# Side-chain replacements in a minibinder against an archaeal ACT domain-containing protein

The target was an ACT domain-containing protein from Archaea.

Target sequence: MKDLLAEHFSRYPARSRVARLMLDRGFAVRDGDVWAGNVGLSDTALARAADVDRRVVRSTVETVEANPELSRIFAKLEPTCHLRQVAPALGWGVLEIVPTDASQPGILSGVASVIAENGISIRQAIVDDPQMAEEPRLFIVTEGSIPSRILPEIQEVPGVREVVIGSKAD

Starting binder sequence: QRYILYLRNEDDKRSLKLVNEDGKEAVVSVKKDNEEEKEIFDILLDMALDAIYSTEPDEEGFEEIAEKFDKFNKKYR

Modelled complex:
């Protein structure tokens, strides 16, 4: 994914910022337009978010659509509501897991097993892409607050280096 | 106030770090092969989580936990 942007946008830093925003937020390119799911996004709104002139957004879309590899990938992007910030307002818990090695298999399954064995439902689990994120993490949103008794069990899961829990404030 | 609790797992020890929004830190580490320290770690963890989940985390609550971490450090470290 990172190599794809470098390959096609290395000469165009401003276009690269737009393409990065689209990848990070799941904004698709279809039929000359940019989409969050079925919601059309204006060139002006995207330009503002990426801190570029709106003509750069247009140029980025044209670059994507002119290249079959980019077009195929960007046509299928979808946004997902990441619940980590809203979860406390719903009375739900949030765990951030910092892995020893994010590419090691079995971290998510190990953590999820501890949570399930303790009778706690998971509302969302998101695994950062180790190639796209600089410090890739696993985020788990649980129904209800996280009881203290399961945290040492989660720490003992192979590959878990650190567990991070934030308060409800801001 | 916002608190952030970090639980770190290392080969021979586990640590807790509580950070408030001013950047003040309270840190404690316990040896994994010491049963007394493991029991105390659970107590300190419970206290830190109670602060995380309190209705209004504040500077006074942070200082109470920091004092408990410091008492452990003076006794065992």
């Amino acid at each position: 994914m990172k190599d794809l942007l470098a390959e096609h946008f290395s000469r165009y830093p401003a276009r690269s910022r737009v393409a990065r925003l689209m990848l990070d937020r799941g904004f698709a390119v279809r039929d000359g337009d940019v989409w969050a799911g079925n919601v059309g996004l204006s060139d002006t709104a995207l330009a503002r978010a990426a801190d570029v002139d709106r003509r750069v957004v247009r140029s980025t879309v044209e670059t994507v659509e002119a290249n079959p590899e980019l077009s195929r990938i960007f046509a299928k992007l979808e946004p997902t509501c990441h619940l980590r910030q809203v979860a406390p307002a719903l009375g739900w818990g949030v765990l951030e897991i910092v892995p020893t090695d994010a590419s090691q298999p079995g971290i998510l399954s190990g953590v999820a097993s501890v949570i399930a064995e303790n009778g706690i439902s998971i509302r969302q689990a998101i695994v950062d892409d180790p190639q796209m994120a600089e410090e890739p993490r696993l985020f788990i949103v649980t129904e209800g607050s996280i009881p203290s008794r399961i945290l040492p069990e989660i720490q003992e899961v192979p590959g878990v280096r650190e567990v991070v829990i934030g308060s409800k404030a801001d | 106030q916002r608190y952030i609790l970090y639980l770190r797992n290392e080969d021979d020890k586990r640590s807790l770090k509580l950070v408030n929004e001013d950047g003040k830190e309270a840190v404690v580490s316990v040896k994994k092969d010491n049963e007394e320290e493991k029991e105390i770690f659970d107590i300190l963890l419970d206290m830190a989580l109670d602060a995380i989940y309190s209705t209004e985390p504040d500077e006074e609550g942070f200082e109470e936990i920091a004092e408990k971490f410091d008492k452990f450090n003076k006794k065992y470290r």

All structures and effects described here were predicted by computation, and none was tested experimentally.

## L5->I, D46->E and L49->A

Together, these binder replacements were predicted to be roughly neutral for binding, and the starting design remained the parent sequence. In the first strand, I5 kept the backbone hydrogen bond to target I165 and added side-chain contact with it. In the helix, A49 no longer reached target L151 or I165, and E46 lost the hydrogen bond to target S148, which binder D50 supplied instead. Gains and losses may have cancelled.

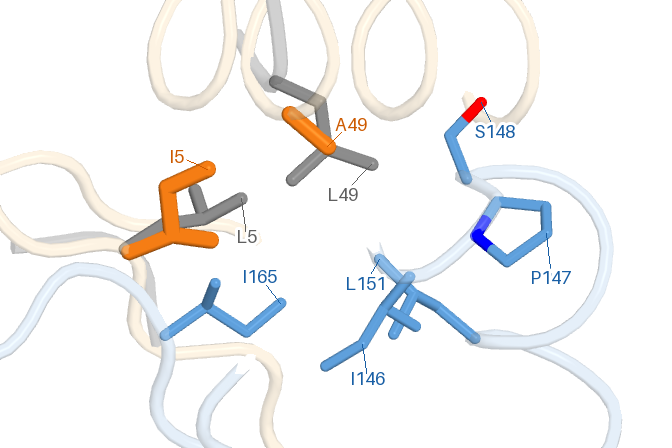
L49->A and L5->I are shown near target S148, L151 and I165, with old side chains in gray, new ones in orange and target residues in blue. The close-ups each come from a single predicted structure, whose polar contacts are dashed; a bond that most other predictions lack is treated as absent in the text.

## R2->K, I4->T and R14->F

These replacements were about neutral with respect to predicted affinity and were not kept. F14, in the second strand, exchanged a salt bridge with target E156 for simple contact, suggesting that this charge pair was dispensable. K2 lost the contact with target A169, while T4, like the isoleucine before it, only grazed the target.

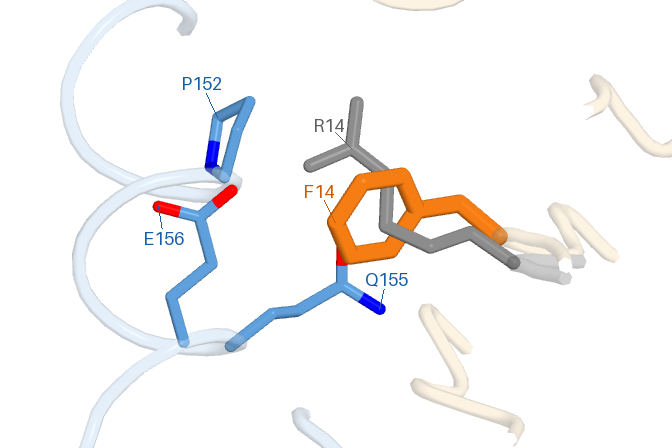
R14->F is shown beside target P152, Q155 and E156.

## R2->E, Y6->W and L7->I

This mutant was predicted to bind far less strongly than the parent sequence and was discarded. W6 still lay against target E162 and V164, and I7 retained the contacts of leucine with target L151, Q155 and V163. E2 only brushed the target's tail, and the backbone of binder R8 lost its hydrogen bond to target Q155. A β-branched residue at position 7 may have fitted poorly, but these modest changes did not explain so large a loss.

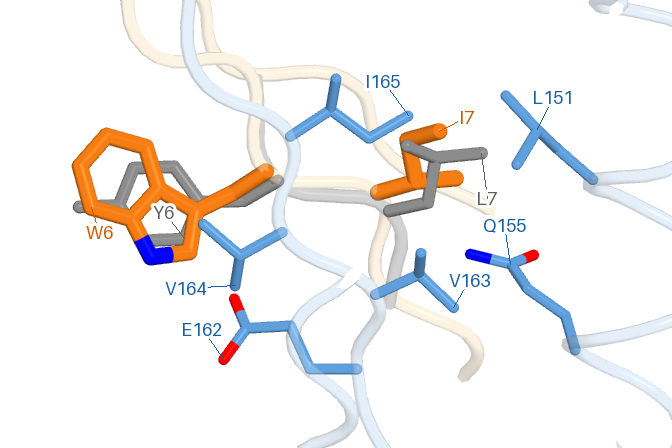
L7->I and Y6->W are shown with target L151, Q155, E162, V163 and V164.

## Y3->F, R14->F and D50->N

Predicted binding after these replacements was about the same, so the parent sequence stood. F3 formed backbone hydrogen bonds with target S167 at the end of the paired strands, and N50 made no persistent contact. F14 again gave up the salt bridge to target E156 without evident cost.

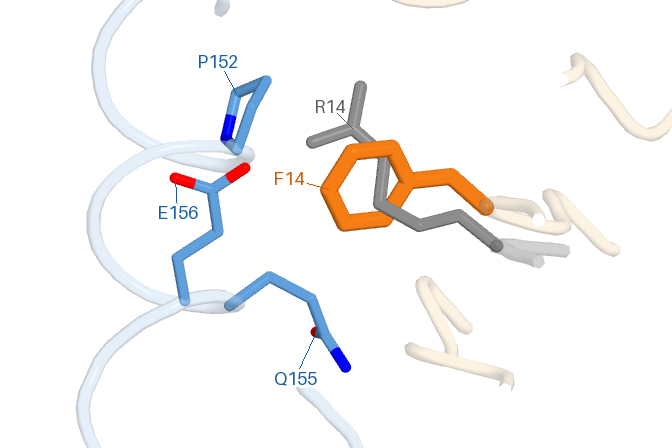
R14->F is shown against target P152, Q155 and E156.

## L5->F, R8->Q and Y53->F

With these replacements in place, the target was predicted to be engaged far worse than by the parent sequence, and the mutant was dropped. No reliable binding arrangement emerged, so the new contacts were unknown. Q8 could not have kept the salt bridge to target E162, F53 lacked the hydroxyl suited to bonding with the backbone of target I146, and F5 added bulk to the pairing strand. Any of these might have contributed.

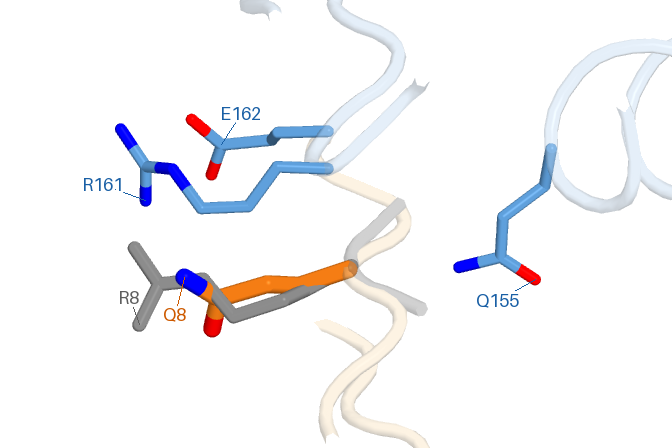
R8->Q is shown near target Q155, R161 and E162.

## L5->E, L7->M and L49->M

This combination was predicted to be highly unfavorable for binding and was not retained. E5 lost the backbone hydrogen bond to target I165, which binder I4 now made, and brought its negative charge near target E162. Repulsion and a shift in strand pairing were therefore plausible causes. Both methionines kept the contacts of the leucines and added others, M7 with target P152 and M49 with target I146, so wider contact alone was evidently insufficient.

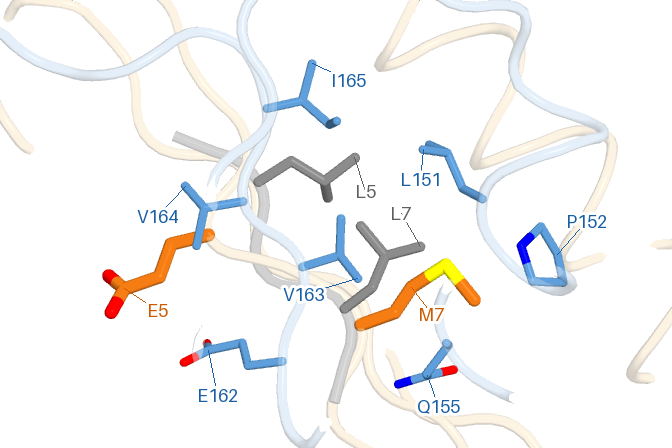
L7->M and L5->E are shown with target L151, E162, V163, V164 and I165.

## Q1->L, R2->M and D42->Q

These replacements left predicted affinity essentially unchanged and were not adopted. L1 gained contact with target G166, M2 lost contact with target A169, and Q42 in the helix formed a hydrogen bond to target S148. The binder's N-terminus appeared to contribute little.

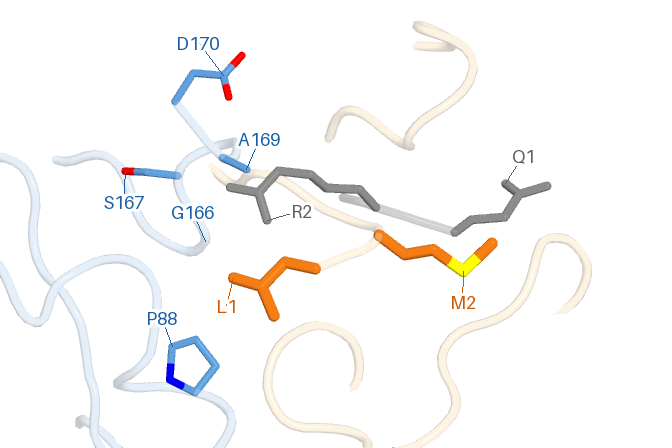
R2->M and Q1->L are shown near target G166, S167, A169 and D170.

## I4->T, S29->T and F41->Y

This mutant was predicted to bind more strongly and became the parent sequence. F41 in the helix had made no lasting target contact, whereas Y41, with its added hydroxyl, formed a hydrogen bond to target Q155. T4 settled against target G166, and T29 stayed off the interface. Binder L7 gained side-chain contact with target V163 but lost its backbone bond to target Q155. Since I4->T had appeared in a neutral mutant, Y41 was a plausible contributor, although it was never tested alone.

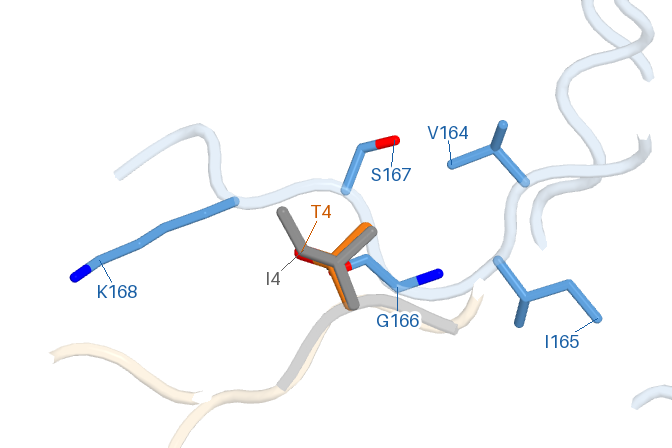
I4->T is shown beside target V164, I165, G166 and S167.

## R8->K, K32->H and Y41->H

Predicted binding after these replacements was weaker, and none was kept. K8 lost the salt bridge to target E162 while remaining near the like-charged target R161, so positive charge alone did not reproduce arginine's interaction. H32, in a loop, lost a salt bridge to target E156, and H41 lost the bond to target Q155. The combined loss of polar contacts probably accounted for the decline.

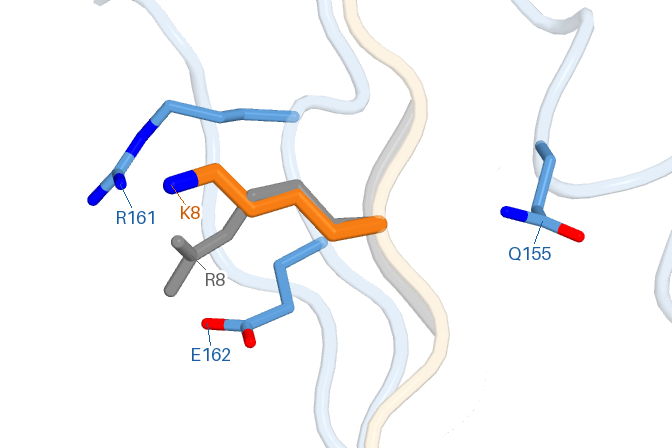
R8->K is shown with target Q155, R161 and E162.

## L5->M, E37->Q and I52->V

With these replacements in place, the target was predicted to be engaged better, and the mutant became the new parent sequence. M5 kept the backbone bond to target I165 and also laid its flexible, nonpolar side chain against that residue. The smaller V52 in the helix touched target G166 as well as I165, while Q37 made no stable contact. Binder N9, R14 and S15 gained contacts around target Q155 and E156. A closer fit around target I165 may have helped, but no replacement could be credited individually.

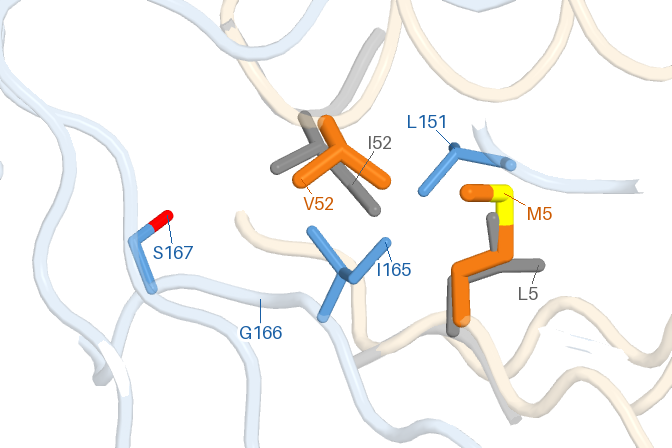
L5->M and I52->V are shown around target L151, I165 and G166.

## R8->H, D46->H and Y53->W

This set was predicted to be about neutral for binding and was not carried forward. H8 lost the salt bridge to target E162 but rested against target R161, and relief of charge repulsion may have compensated. H46 preserved the hydrogen bond to target S148. W53 stayed against target S145 without bonding to the backbone of I146, suggesting that this bond was not essential.

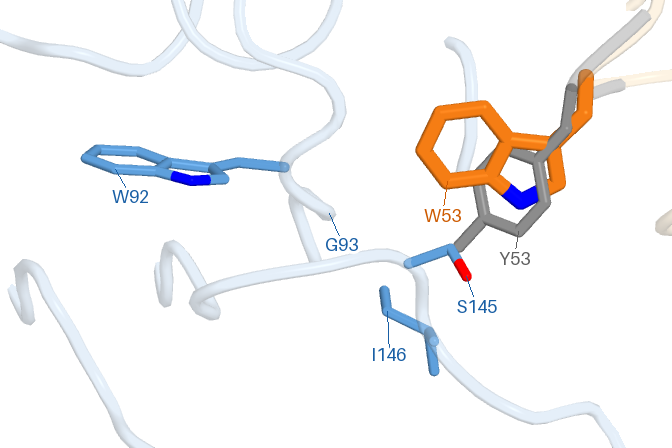
Y53->W is shown near target W92, G93, S145 and I146.

## Y6->L, R8->H and Y41->R

These replacements had little effect on predicted affinity, and the parent sequence was retained. L6 covered target E162 and V164 as tyrosine had, so an aromatic ring seemed unnecessary. H8 touched target R161 and formed a hydrogen bond to E162. R41 lost the bond to target Q155, but binder N9 gained bonds to that residue and to the backbone of target V160, possibly offsetting the loss.

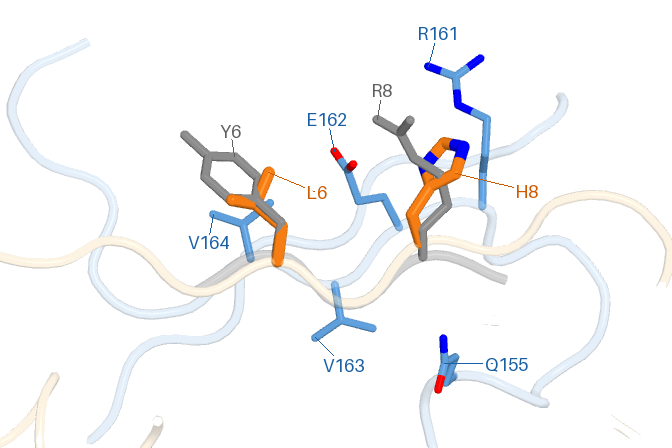
R8->H and Y6->L are shown with target Q155, R161, E162 and V164.

## Y3->F, R8->E and L45->M

This mutant was predicted to bind less strongly than the parent sequence and was set aside. E8 turned the salt bridge with target E162 into an encounter between like charges, the likeliest cause. F3 remained marginal to the interface, and M45 kept the helix's contacts with target L151 and P152.

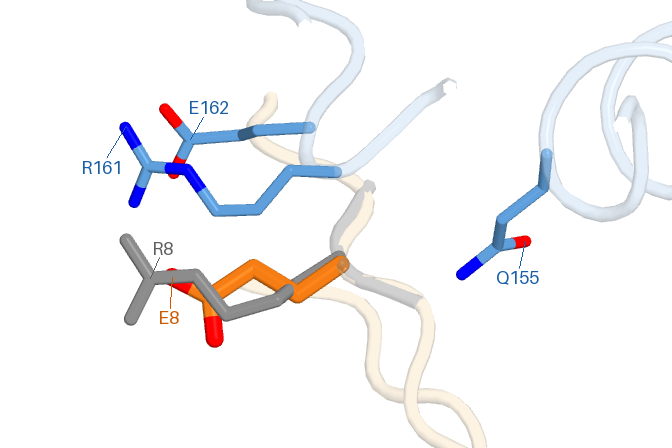
R8->E is shown beside target Q155, R161 and E162.

## L7->H, L49->A and V52->P

Predicted binding after these replacements was much weaker, and they were discarded. The complex could not be modelled reliably. H7 put a polar ring where leucine had met the nonpolar target L151 and V163, and proline at position 52 could have distorted the helix. Both were stronger suspects than A49, which had been tolerated in an earlier background.

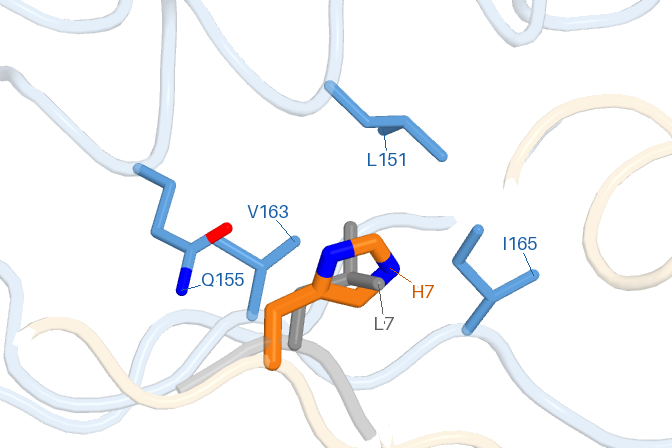
L7->H is shown with target L151, Q155, V163 and I165.

## R8->M, R14->Y and L49->W

With these replacements in place, the target was predicted to be engaged far worse, and the parent sequence was unchanged. M8 and Y14 lost the salt bridges to target E162 and E156, respectively, although binder K38 formed a new one with the latter. W49 kept the contacts of leucine and added a hydrogen bond to the backbone of target I146. Its bulk may have displaced the binder, as binder N9 and K32 lost contacts around target Q155 and E156.

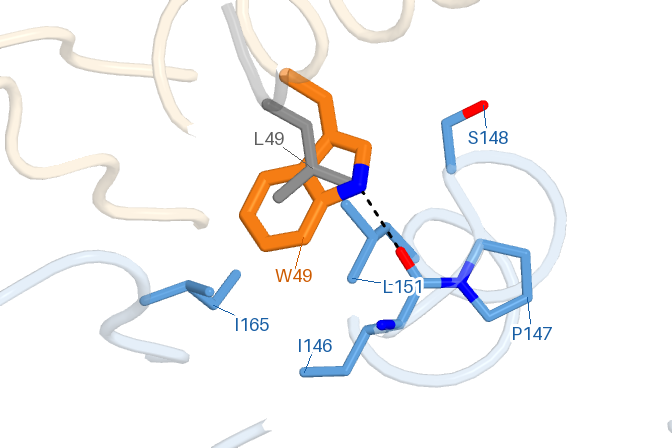
L49->W is shown against target I146, S148, L151 and I165.

## L7->E, R8->A and L49->K

These replacements were predicted to be strongly unfavorable for binding and were not kept. No dependable model of the complex was obtained. E7 and K49 placed charges where leucines had covered the nonpolar surface around target L151, and burying them would probably have been costly. A8 also removed the side chain that had paired with target E162.

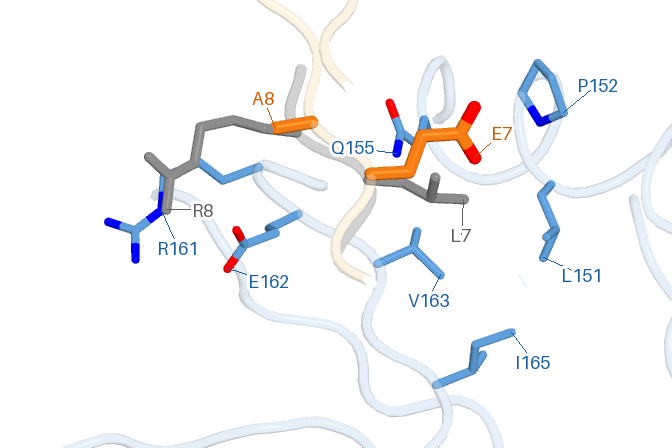
L7->E and R8->A are shown near target L151, R161, E162 and V163.

## M5->H, L7->Q and E21->R

This combination sharply reduced predicted affinity and was not adopted. H5 and Q7 preserved the backbone bonds to target I165 and V163, but Q7 lost side-chain contact with the latter. R21, in a loop, only skimmed target D170. Strand pairing was apparently not enough once polar groups occupied these nonpolar sites.

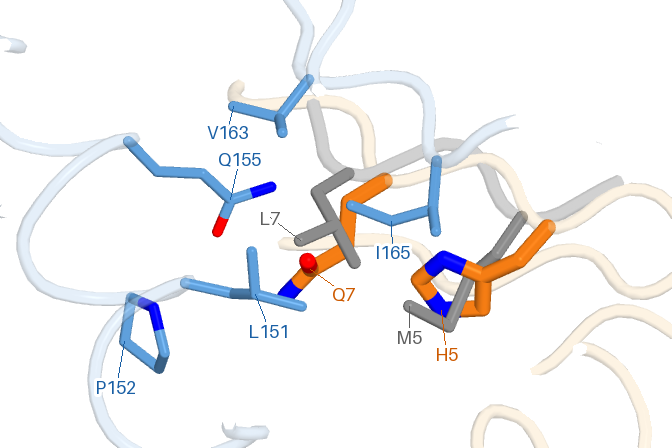
L7->Q and M5->H are shown with target L151, Q155, V163 and I165.

## S15->L, L49->I and Y53->R

This mutant was predicted to bind less strongly, and the parent sequence was kept. L15 lost the backbone bond to target Q155, and I49 touched target I165 but no longer S148 or L151. R53 still bonded to the backbone of target I146 but lost contact with S145. The helix seemed less well seated, although the earlier tolerance of A49 argued against blaming position 49 alone.

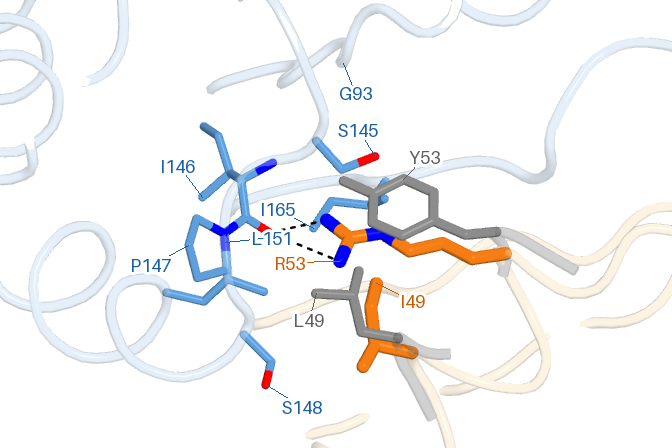
L49->I and Y53->R are shown near target S145, I146, S148, L151 and I165.

## The resulting design and the preferences of the target

The best design carried I4->T, L5->M, S29->T, E37->Q, F41->Y and I52->V. It was predicted to bind far better than the starting design, and its interface was modelled with confidence.

Final binder sequence: QRYTMYLRNEDDKRSLKLVNEDGKEAVVTVKKDNEEQKEIYDILLDMALDAVYSTEPDEEGFEEIAEKFDKFNKKYR

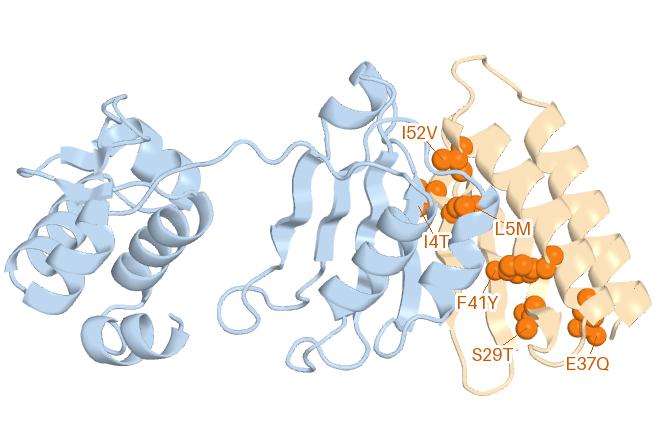
The whole final complex is shown with the target in pale blue, the binder in pale orange and the side chains that differ from the start as orange spheres.

The predictions favored a binder strand paired through positions 5, 7 and 9 with the backbone of target I165, V163 and R161, alongside a helix covering the nonpolar surface at target L151, P152 and I165. Leucine was preferred at binder position 7, since every mutant that changed it fared far worse, though always with other replacements present. Position 5 suited an aliphatic residue such as methionine, and the helix suited leucine at 45 and 49 and valine at 52.

Around this core, the predictions favored arginine or histidine at binder position 8, facing target R161 and E162, and tyrosine at 41 to bond with target Q155. They also favored a hydrogen-bonding residue at 46 for target S148, and tyrosine or tryptophan at 53 beside target S145. Binder positions 1, 2 and 14 appeared more permissive. The changes to avoid, as far as combined replacements could show, were polar or charged residues at 5 and 7, glutamate at 8, large rings at 5 and 49, a charge at 49, and proline in the helix.